This binder was designed against the bacterial small ribosomal subunit protein uS9.

Target sequence: MATAIKKTTKTKEVTRKPLAAEGRYVYAVGRRKTAVAQVRYYADAKAETLEIVVNDRPYAEYFNTFEQREACVAPLKVVGKSEAAKISVLVSGGGLSGQADAVKLGIARALVEHDALVRPALKAEKLLTRDPRAVERKKPGLKKARRAPQWAKR

Starting binder sequence: GYAEELRMNLLDGVEMMKEEVEDDPELVAVVDEEYERFVRENPIEEVDDDDEMDDMLEAFHKQAMEAVEERAAEQAAQ

Every structure, contact, gain and loss described here was computed, and none was measured.

Round 1 was E20D, tried on the starting design, which served as the first working design. Predicted result against the working design: worse. Glu20 sat on the binder's first helix, where it packed on the target's Leu19, Tyr25 and Tyr42, hydrogen-bonded to Tyr42 and formed a salt bridge with Arg40. Aspartate keeps the negative charge on a shorter side chain. The modelling did not settle on a trustworthy placement for this variant, so the contacts cannot explain the drop. Glu20 stayed.

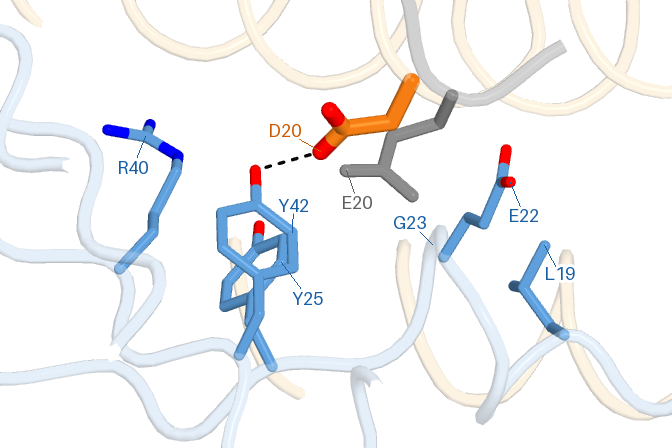
Close-up of E20D, with the old side chain in gray, the new one in orange and target residues including Tyr25, Arg40 and Tyr42 in blue. Dashes in these pictures mark polar contacts in a single prediction; the description keeps to bonds found in a majority of the models.

Round 2 was E58L. With this change, the binder likely ranked far above the working design as a binder. Residue 58 lies on the binder's third helix, facing a strand of the target. Glu58 had packed on Tyr27 and Val29 and hydrogen-bonded to the backbone of Val29. Leu58 gave up that hydrogen bond but kept both packing contacts, while the binder shifted and its Glu69 came to rest on the target's Glu22. A likely reason is that a greasy side chain suits the tyrosine and valine surface better than a charged one. E58L was carried forward.

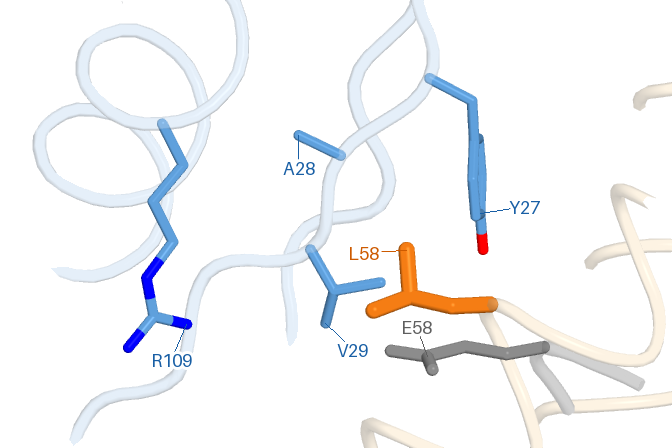
Close-up of E58L beside the target's Tyr27, Ala28, Val29 and Arg109.

Round 3 returned to E20D, now with Leu58 in place. Computed against the working design, the outcome was strongly negative for binding. Before the change, Glu20 packed on Tyr25 and Tyr42, hydrogen-bonded to Tyr42 and paired with Arg40. Asp20 kept none of these and packed only on Ala20 of the target. The binder also shifted, and its Glu19 lost a salt bridge with the same Arg40. The shorter side chain probably could not hold the arginine and the tyrosines in this setting. Glu20 stayed again.

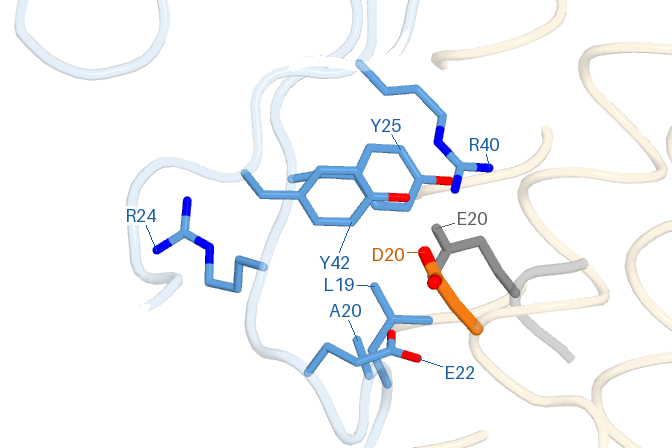
Close-up of E20D in the Leu58 background, near the target's Ala20, Tyr25, Arg40 and Tyr42.

Round 4 paired G13L with E22R. Carrying both, the binder was predicted to bind far better than the working design. Gly13, on the first helix, had made only marginal contact with Gln38, whereas Leu13 packed on Tyr27. Residue 22, in a loop, had no lasting contact with the target as glutamate or as arginine. The binder shifted: Asn9 gained a hydrogen bond to Arg31 and Glu20 gained one to Tyr25, while Met16 lost its contacts with Gln38 and Leu90 and its backbone hydrogen bond to Arg40. New hydrophobic contact at residue 13 probably helped, but the two changes were never separated. Both were carried forward.

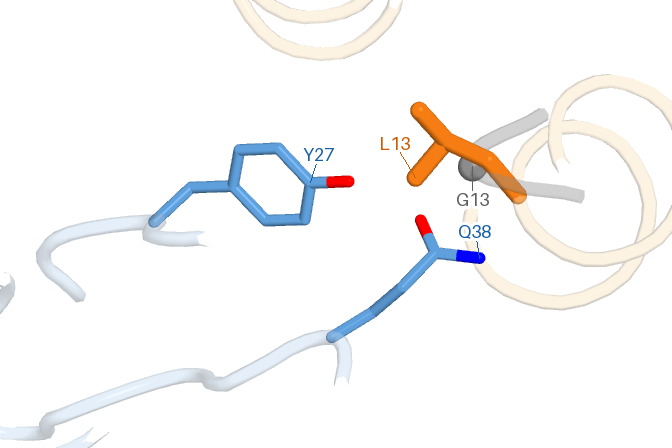
Close-up of G13L near the target's Tyr27 and Gln38.

Round 5 paired L57M with A73L. Predicted result against the working design: equivalent. Leu57, on the third helix, packed on Val29. Met57 kept that contact and added one with Gln38. Residue 73, farther along the same helix, had no lasting target contact before or after. Swapping one flexible hydrophobic side chain for another probably preserved what mattered at residue 57. With no predicted gain, the working design was left as it was.

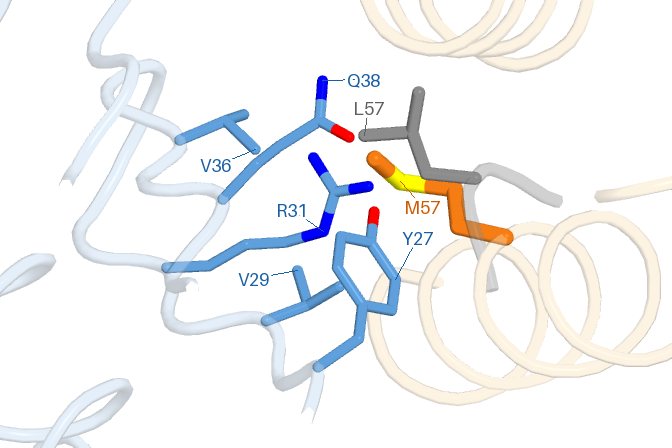
Close-up of L57M among the target's Tyr27, Val29, Arg31, Val36 and Gln38.

Round 6 paired E20L with D51N. With these changes, the binder likely ranked far below the working design as a binder. Glu20 had packed on Ala20 and Tyr25, hydrogen-bonded to Tyr25 and paired with Arg40; Leu20 kept only the packing on Tyr25. On the third helix, Asp51 had formed a salt bridge with Arg130, which Asn51 replaced with a hydrogen bond and packing. Asp54 also lost its salt bridge with Arg130. Removing two negative charges that faced arginines is the likely problem, though the shares of the two changes are unknown. Neither was kept.

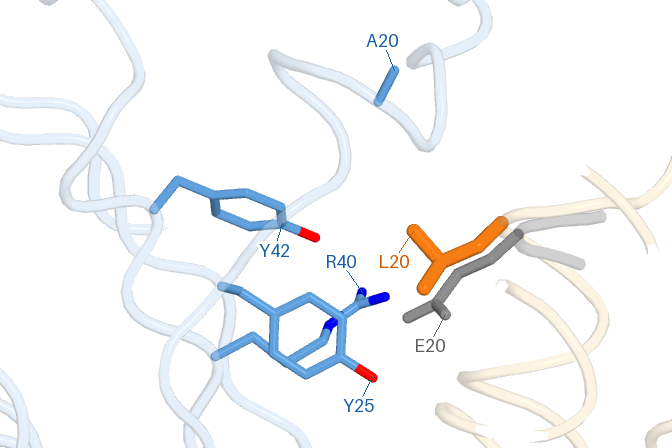
Close-up of E20L near the target's Ala20, Tyr25, Arg40 and Tyr42.

Round 7 paired M16D with D55T. Computed against the working design, the outcome was strongly negative for binding. Met16, on the first helix, had packed on Tyr27 and Arg40, while Asp55, on the third, had no lasting target contact. No reliable placement emerged for the variant, so its new contacts are unknown. One plausible cause is the loss of methionine's hydrophobic surface beside Tyr27, but D55T cannot be excluded. The working design stayed.

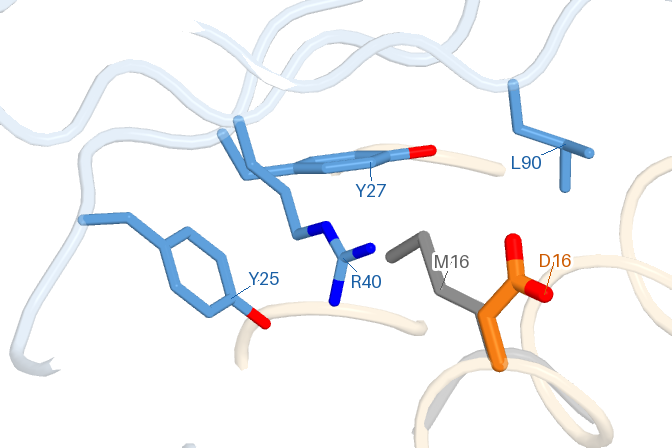
Close-up of M16D, the variant laid onto the earlier design's pose, with the target's Tyr25, Tyr27, Arg40 and Leu90.

Round 8 paired D54A with E69R. Carrying both, the binder was predicted to bind far worse than the working design. Asp54, on the third helix, had packed on Val29 and formed salt bridges with Arg31, Arg109 and Arg130. Ala54 did no more than graze Leu128. Glu69, farther along the helix, had packed on Leu19, and Arg69 found no lasting partner. The binder shifted, and contacts from Asn9, Asp50 and Met53 to Arg31 disappeared. An uncharged alanine cannot pair with arginines, which probably explains part of the loss. Neither change was kept.

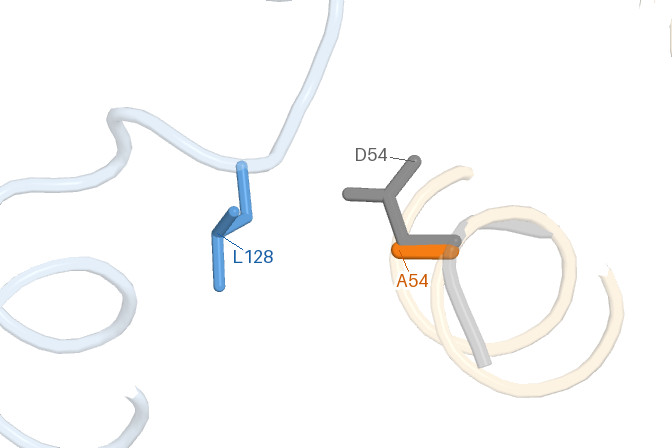
Close-up of D54A, the old binder laid onto the new pose, with the target's Leu128.

Round 9 paired H61Y with A76R. Predicted result against the working design: far worse. His61, on the third helix, packed on Tyr25 and Tyr27 and hydrogen-bonded to Tyr25. Ala76, near the end of that helix, only brushed Glu13 and Val14 of the target. The variant's placement could not be trusted. The larger tyrosine may not have fitted where histidine did, but A76R could also be responsible. His61 and Ala76 stayed.

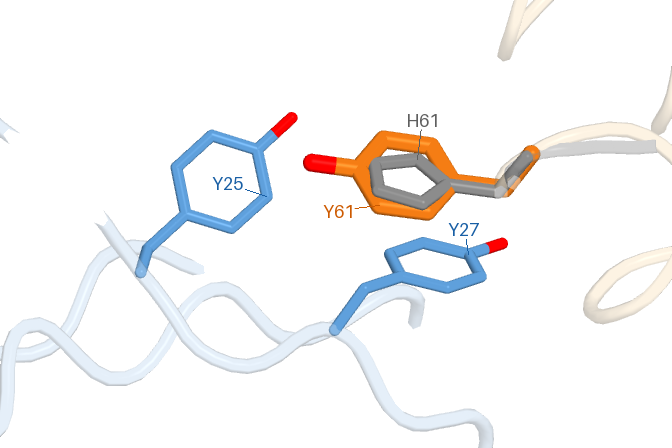
Close-up of H61Y, the variant laid onto the earlier design's pose, with the target's Tyr25 and Tyr27.

Round 10 was L58E, which put the starting residue back into the improved background. With it, the binder likely ranked far below the working design as a binder. Leu58 had packed on Tyr27. Glu58 did the same and added a salt bridge with Arg109, while Asp12 gained a hydrogen bond to Ser92. The contact list therefore grew as the prediction fell. The likely lesson is that a charge here costs more than its new salt bridge returns. Leu58 stayed.

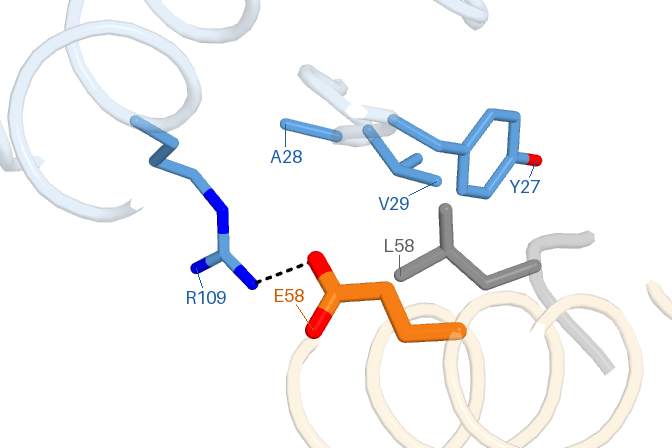
Close-up of L58E near the target's Tyr27, Ala28, Val29 and Arg109.

Round 11 paired D51Q with H61Y. Computed against the working design, the outcome was strongly negative for binding. Asp51 had held a salt bridge with Arg130, and His61 its packing and hydrogen bond at Tyr25, along with packing on Tyr27. Again the modelled placement was too uncertain to show what replaced them. Glutamine is uncharged and cannot restore the salt bridge, a likely contributor, but the pair leaves the blame shared. Asp51 and His61 stayed.

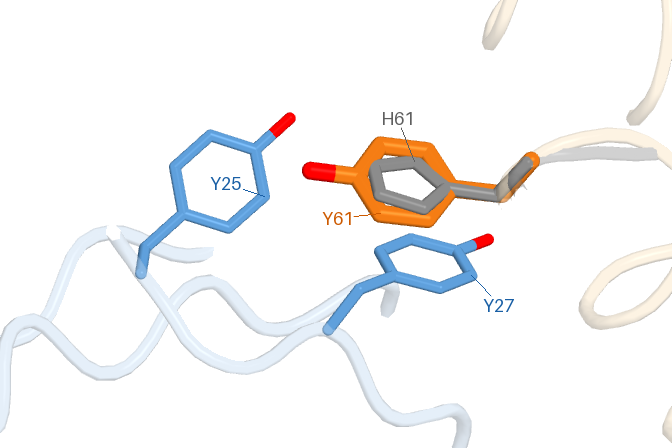
Close-up of H61Y from the pair with D51Q, the variant laid onto the earlier design's pose, with the target's Tyr25 and Tyr27.

Round 12 was D51Y alone. Carrying it, the binder was predicted to bind far worse than the working design. Asp51's salt bridge with Arg130 vanished. Tyr51 instead packed on Ala134 and Arg137 and hydrogen-bonded to the backbone of Ala134. The binder shifted, Asn9 lost its hydrogen bond to Arg31, and Asp54 lost its salt bridge with Arg130 while coming to pack on Arg31. Tyrosine's new contacts probably did not make up for the missing negative charge. Asp51 stayed.

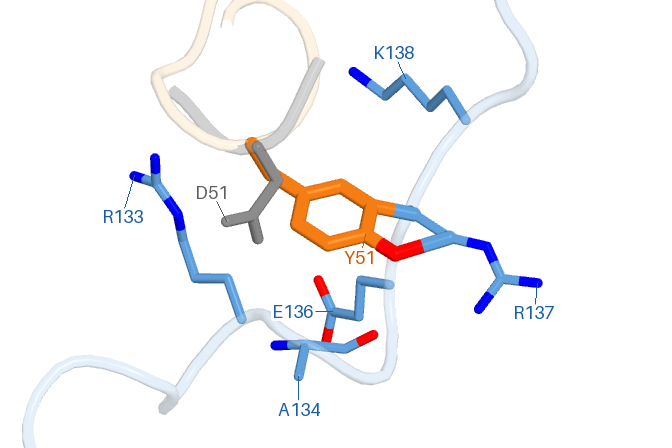
Close-up of D51Y, the old binder laid onto the new pose, with target residues including Arg133, Ala134 and Arg137.

Round 13 paired E20D with D49S. Predicted result against the working design: better. Asp20 kept the salt bridge with Arg40 and the packing on Ala20, though it lost both contacts with Tyr25. Residue 49, in the loop before the third helix, had no lasting contact as aspartate; as serine it lightly touched Lys139 and Ala145. Next to it, Asp50 gained a salt bridge with Arg137. That added charge pairing may account for the gain, but the two changes were not tested separately here. Both were carried forward.

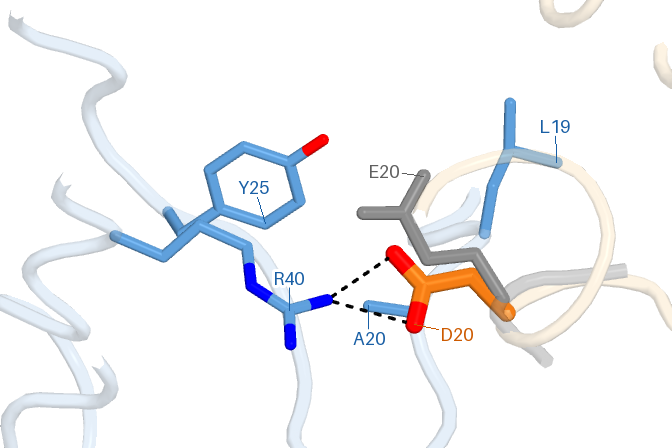
Close-up of E20D from the pair with D49S, near the target's Leu19, Ala20, Tyr25 and Arg40.

Round 14 paired D20V with A77L. With these changes, the binder likely ranked below the working design as a binder. Asp20 had packed on Ala20 and paired with Arg40, whereas Val20 packed on Tyr25 instead. Residue 77, near the binder's end, had no lasting target contact in either form. The binder shifted, and Tyr2 no longer packed on Lys139. Valine has no charge to offer Arg40, a probable cause, although A77L came with it. Neither was kept.

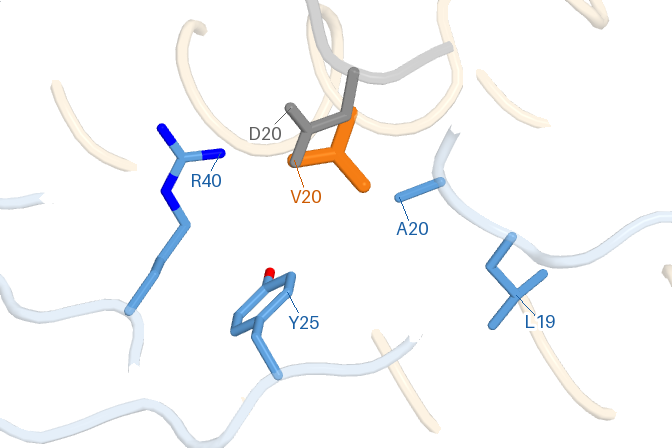
Close-up of D20V near the target's Leu19, Ala20, Tyr25 and Arg40.

Round 15 paired Y2D with E52N. Computed against the working design, the outcome was negative for binding. Tyr2, near the start of the first helix, had packed on Arg137 and Lys139 and hydrogen-bonded to Lys139. Glu52, on the third helix, had packed on Pro149. Neither replacement made a lasting contact, and Asn9 exchanged its hydrogen bond with Arg31 for one with Ser92. Aspartate carries a suitable charge for a basic patch, but it is much smaller than tyrosine and probably could not replace its packing. Tyr2 and Glu52 stayed.

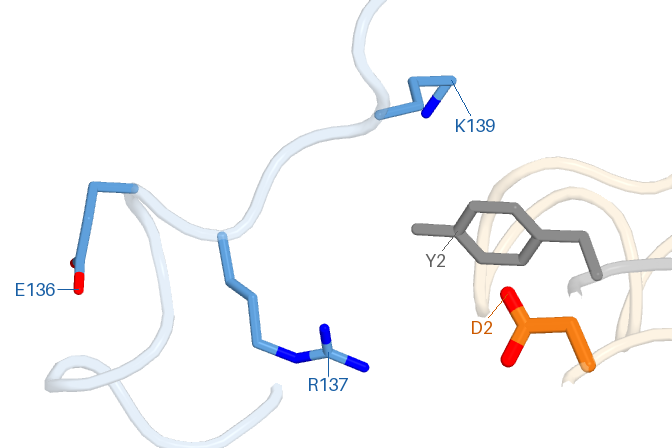
Close-up of Y2D near the target's Glu136, Arg137 and Lys139.

Round 16 paired D54E with M65F. Carrying both, the binder was predicted to bind far worse than the working design. Glu54 kept its packing on Val29 and its salt bridges with Arg109 and Arg130 but lost the one with Arg31, which Asp50 picked up. Phe65, farther along the third helix, kept Met65's packing on Tyr25 and added Ala20. Elsewhere, Leu58 gained packing on Val29, while Tyr2, Asn9 and Met16 lost contacts with Lys139, Arg31 and Tyr27. These mixed contacts do not clearly explain so large a drop. Asp54 and Met65 stayed.

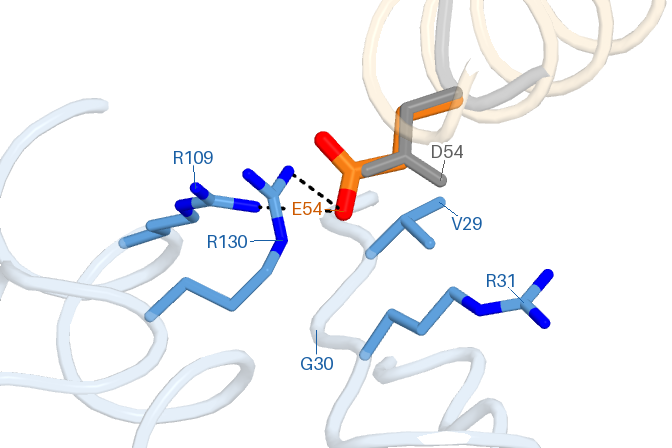
Close-up of D54E near the target's Val29, Arg31, Arg109 and Arg130.

Round 17 paired V47E with L58E. Predicted result against the working design: far worse. Residue 47, in a loop, had no lasting target contact before or after. Glu58 packed on Tyr27 and Ala28, hydrogen-bonded to the backbone of Val29 and paired with Arg109. Meanwhile, Asp50 lost its salt bridge with Arg130, and Tyr2 its packing on Lys139. As when L58E was tried alone, more polar contacts at residue 58 came with a poorer prediction, probably because charge suits this surface badly. Val47 and Leu58 stayed.

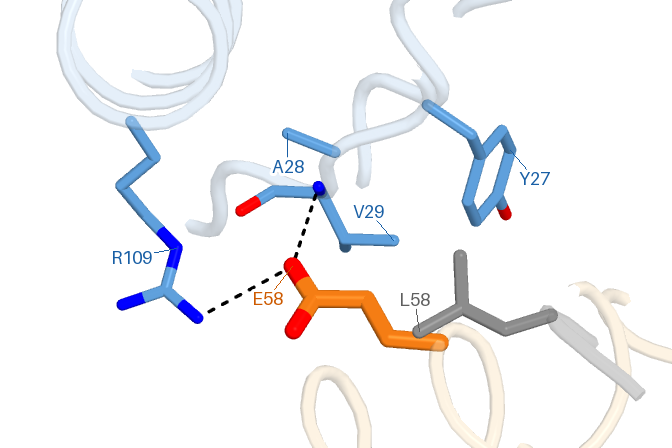
Close-up of L58E from the pair with V47E, near the target's Tyr27, Ala28, Val29 and Arg109.

Round 18 paired Y2T with S49N. With these changes, the binder likely ranked below the working design as a binder. Thr2 lost all of Tyr2's contacts with Arg137 and Lys139, and Asn49 lost Ser49's light touch on Lys139 and Ala145. Asn9's hydrogen bond to Arg31 and Asp50's salt bridge with Arg137 went too. Threonine lacks tyrosine's size and aromatic ring, which probably contributed, though S49N may have as well. Tyr2 and Ser49 stayed.

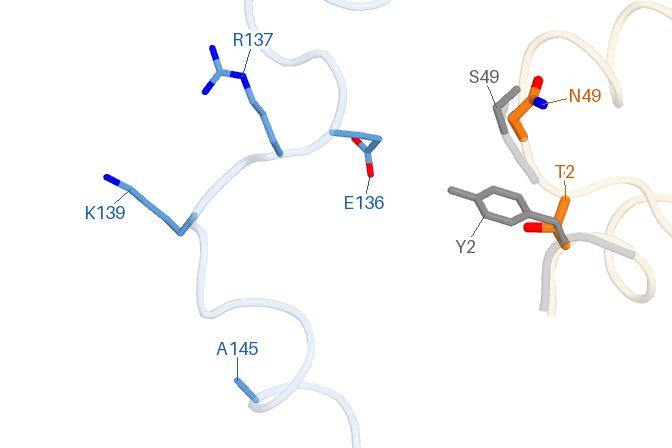
Close-up of Y2T and S49N near the target's Glu136, Arg137, Lys139 and Ala145.

Round 19 paired D20Y with D54Y. Computed against the working design, the outcome was strongly negative for binding. Tyr20 packed on Leu19, Ala20 and Tyr25 and hydrogen-bonded to the backbone of Gly23, but the salt bridge with Arg40 was gone. Tyr54 still packed on Val29 and touched Arg109, yet lost all three of Asp54's salt bridges. Asp50 also lost its salt bridge with Arg137. Extra aromatic contact probably could not repay the lost charge pairing. Neither change was kept.

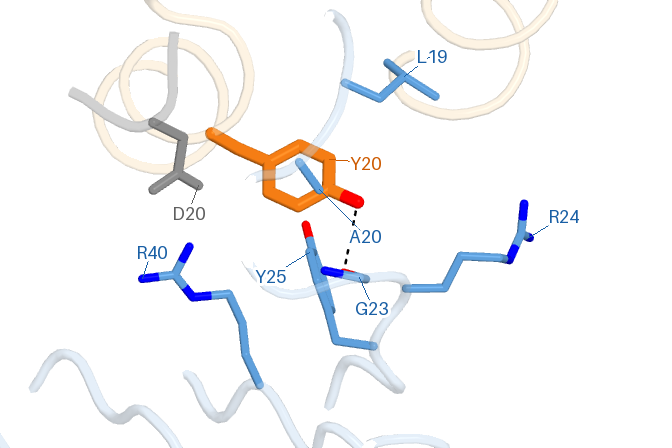
Close-up of D20Y near the target's Leu19, Ala20, Gly23, Tyr25 and Arg40.

The best design overall was therefore the one from round 13, carrying G13L, E20D, E22R, D49S and E58L. It was predicted to bind far better than the starting design.

Final binder sequence: GYAEELRMNLLDLVEMMKEDVRDDPELVAVVDEEYERFVRENPIEEVDSDDEMDDMLLAFHKQAMEAVEERAAEQAAQ

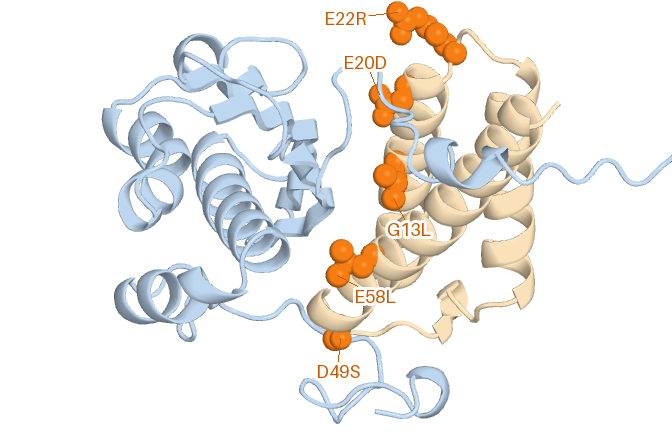
The whole final complex, with the target in pale blue, the binder in pale orange and the side chains that differ from the start as orange spheres.

What does this target want from a binder? The predictions favor a hydrophobic center flanked by negative charge. The clearest position is 58, where leucine against Tyr27 was preferred and glutamate did poorly even when it gained a salt bridge. Leucine at 13 and methionine at 16 also met Tyr27, but each was tested only alongside another change. At 57, methionine in place of leucine, tested with A73L, made no predicted difference.

Around that center, the target's arginines call for acidic side chains. Aspartate at 51 faced Arg130, and tyrosine alone there was strongly disfavored; asparagine and glutamine also fared badly, though in pairs. Aspartate at 54 met Arg31, Arg109 and Arg130, and alanine, glutamate and tyrosine all did worse, each with a second change present. Position 20 favored an acid facing Arg40, but the choice of acid depended on its surroundings: aspartate lost to glutamate twice when tested alone, then did better alongside D49S. Asp50 formed similar salt bridges but was never varied.

At the edges, the predictions favor tyrosine at 2, beside Arg137 and Lys139, and histidine at 61, beside Tyr25 and Tyr27, although every test of either included a second change. The things to avoid are a charge at 58, the loss of acids facing arginines, and the assumption that a longer list of contacts means a stronger binder.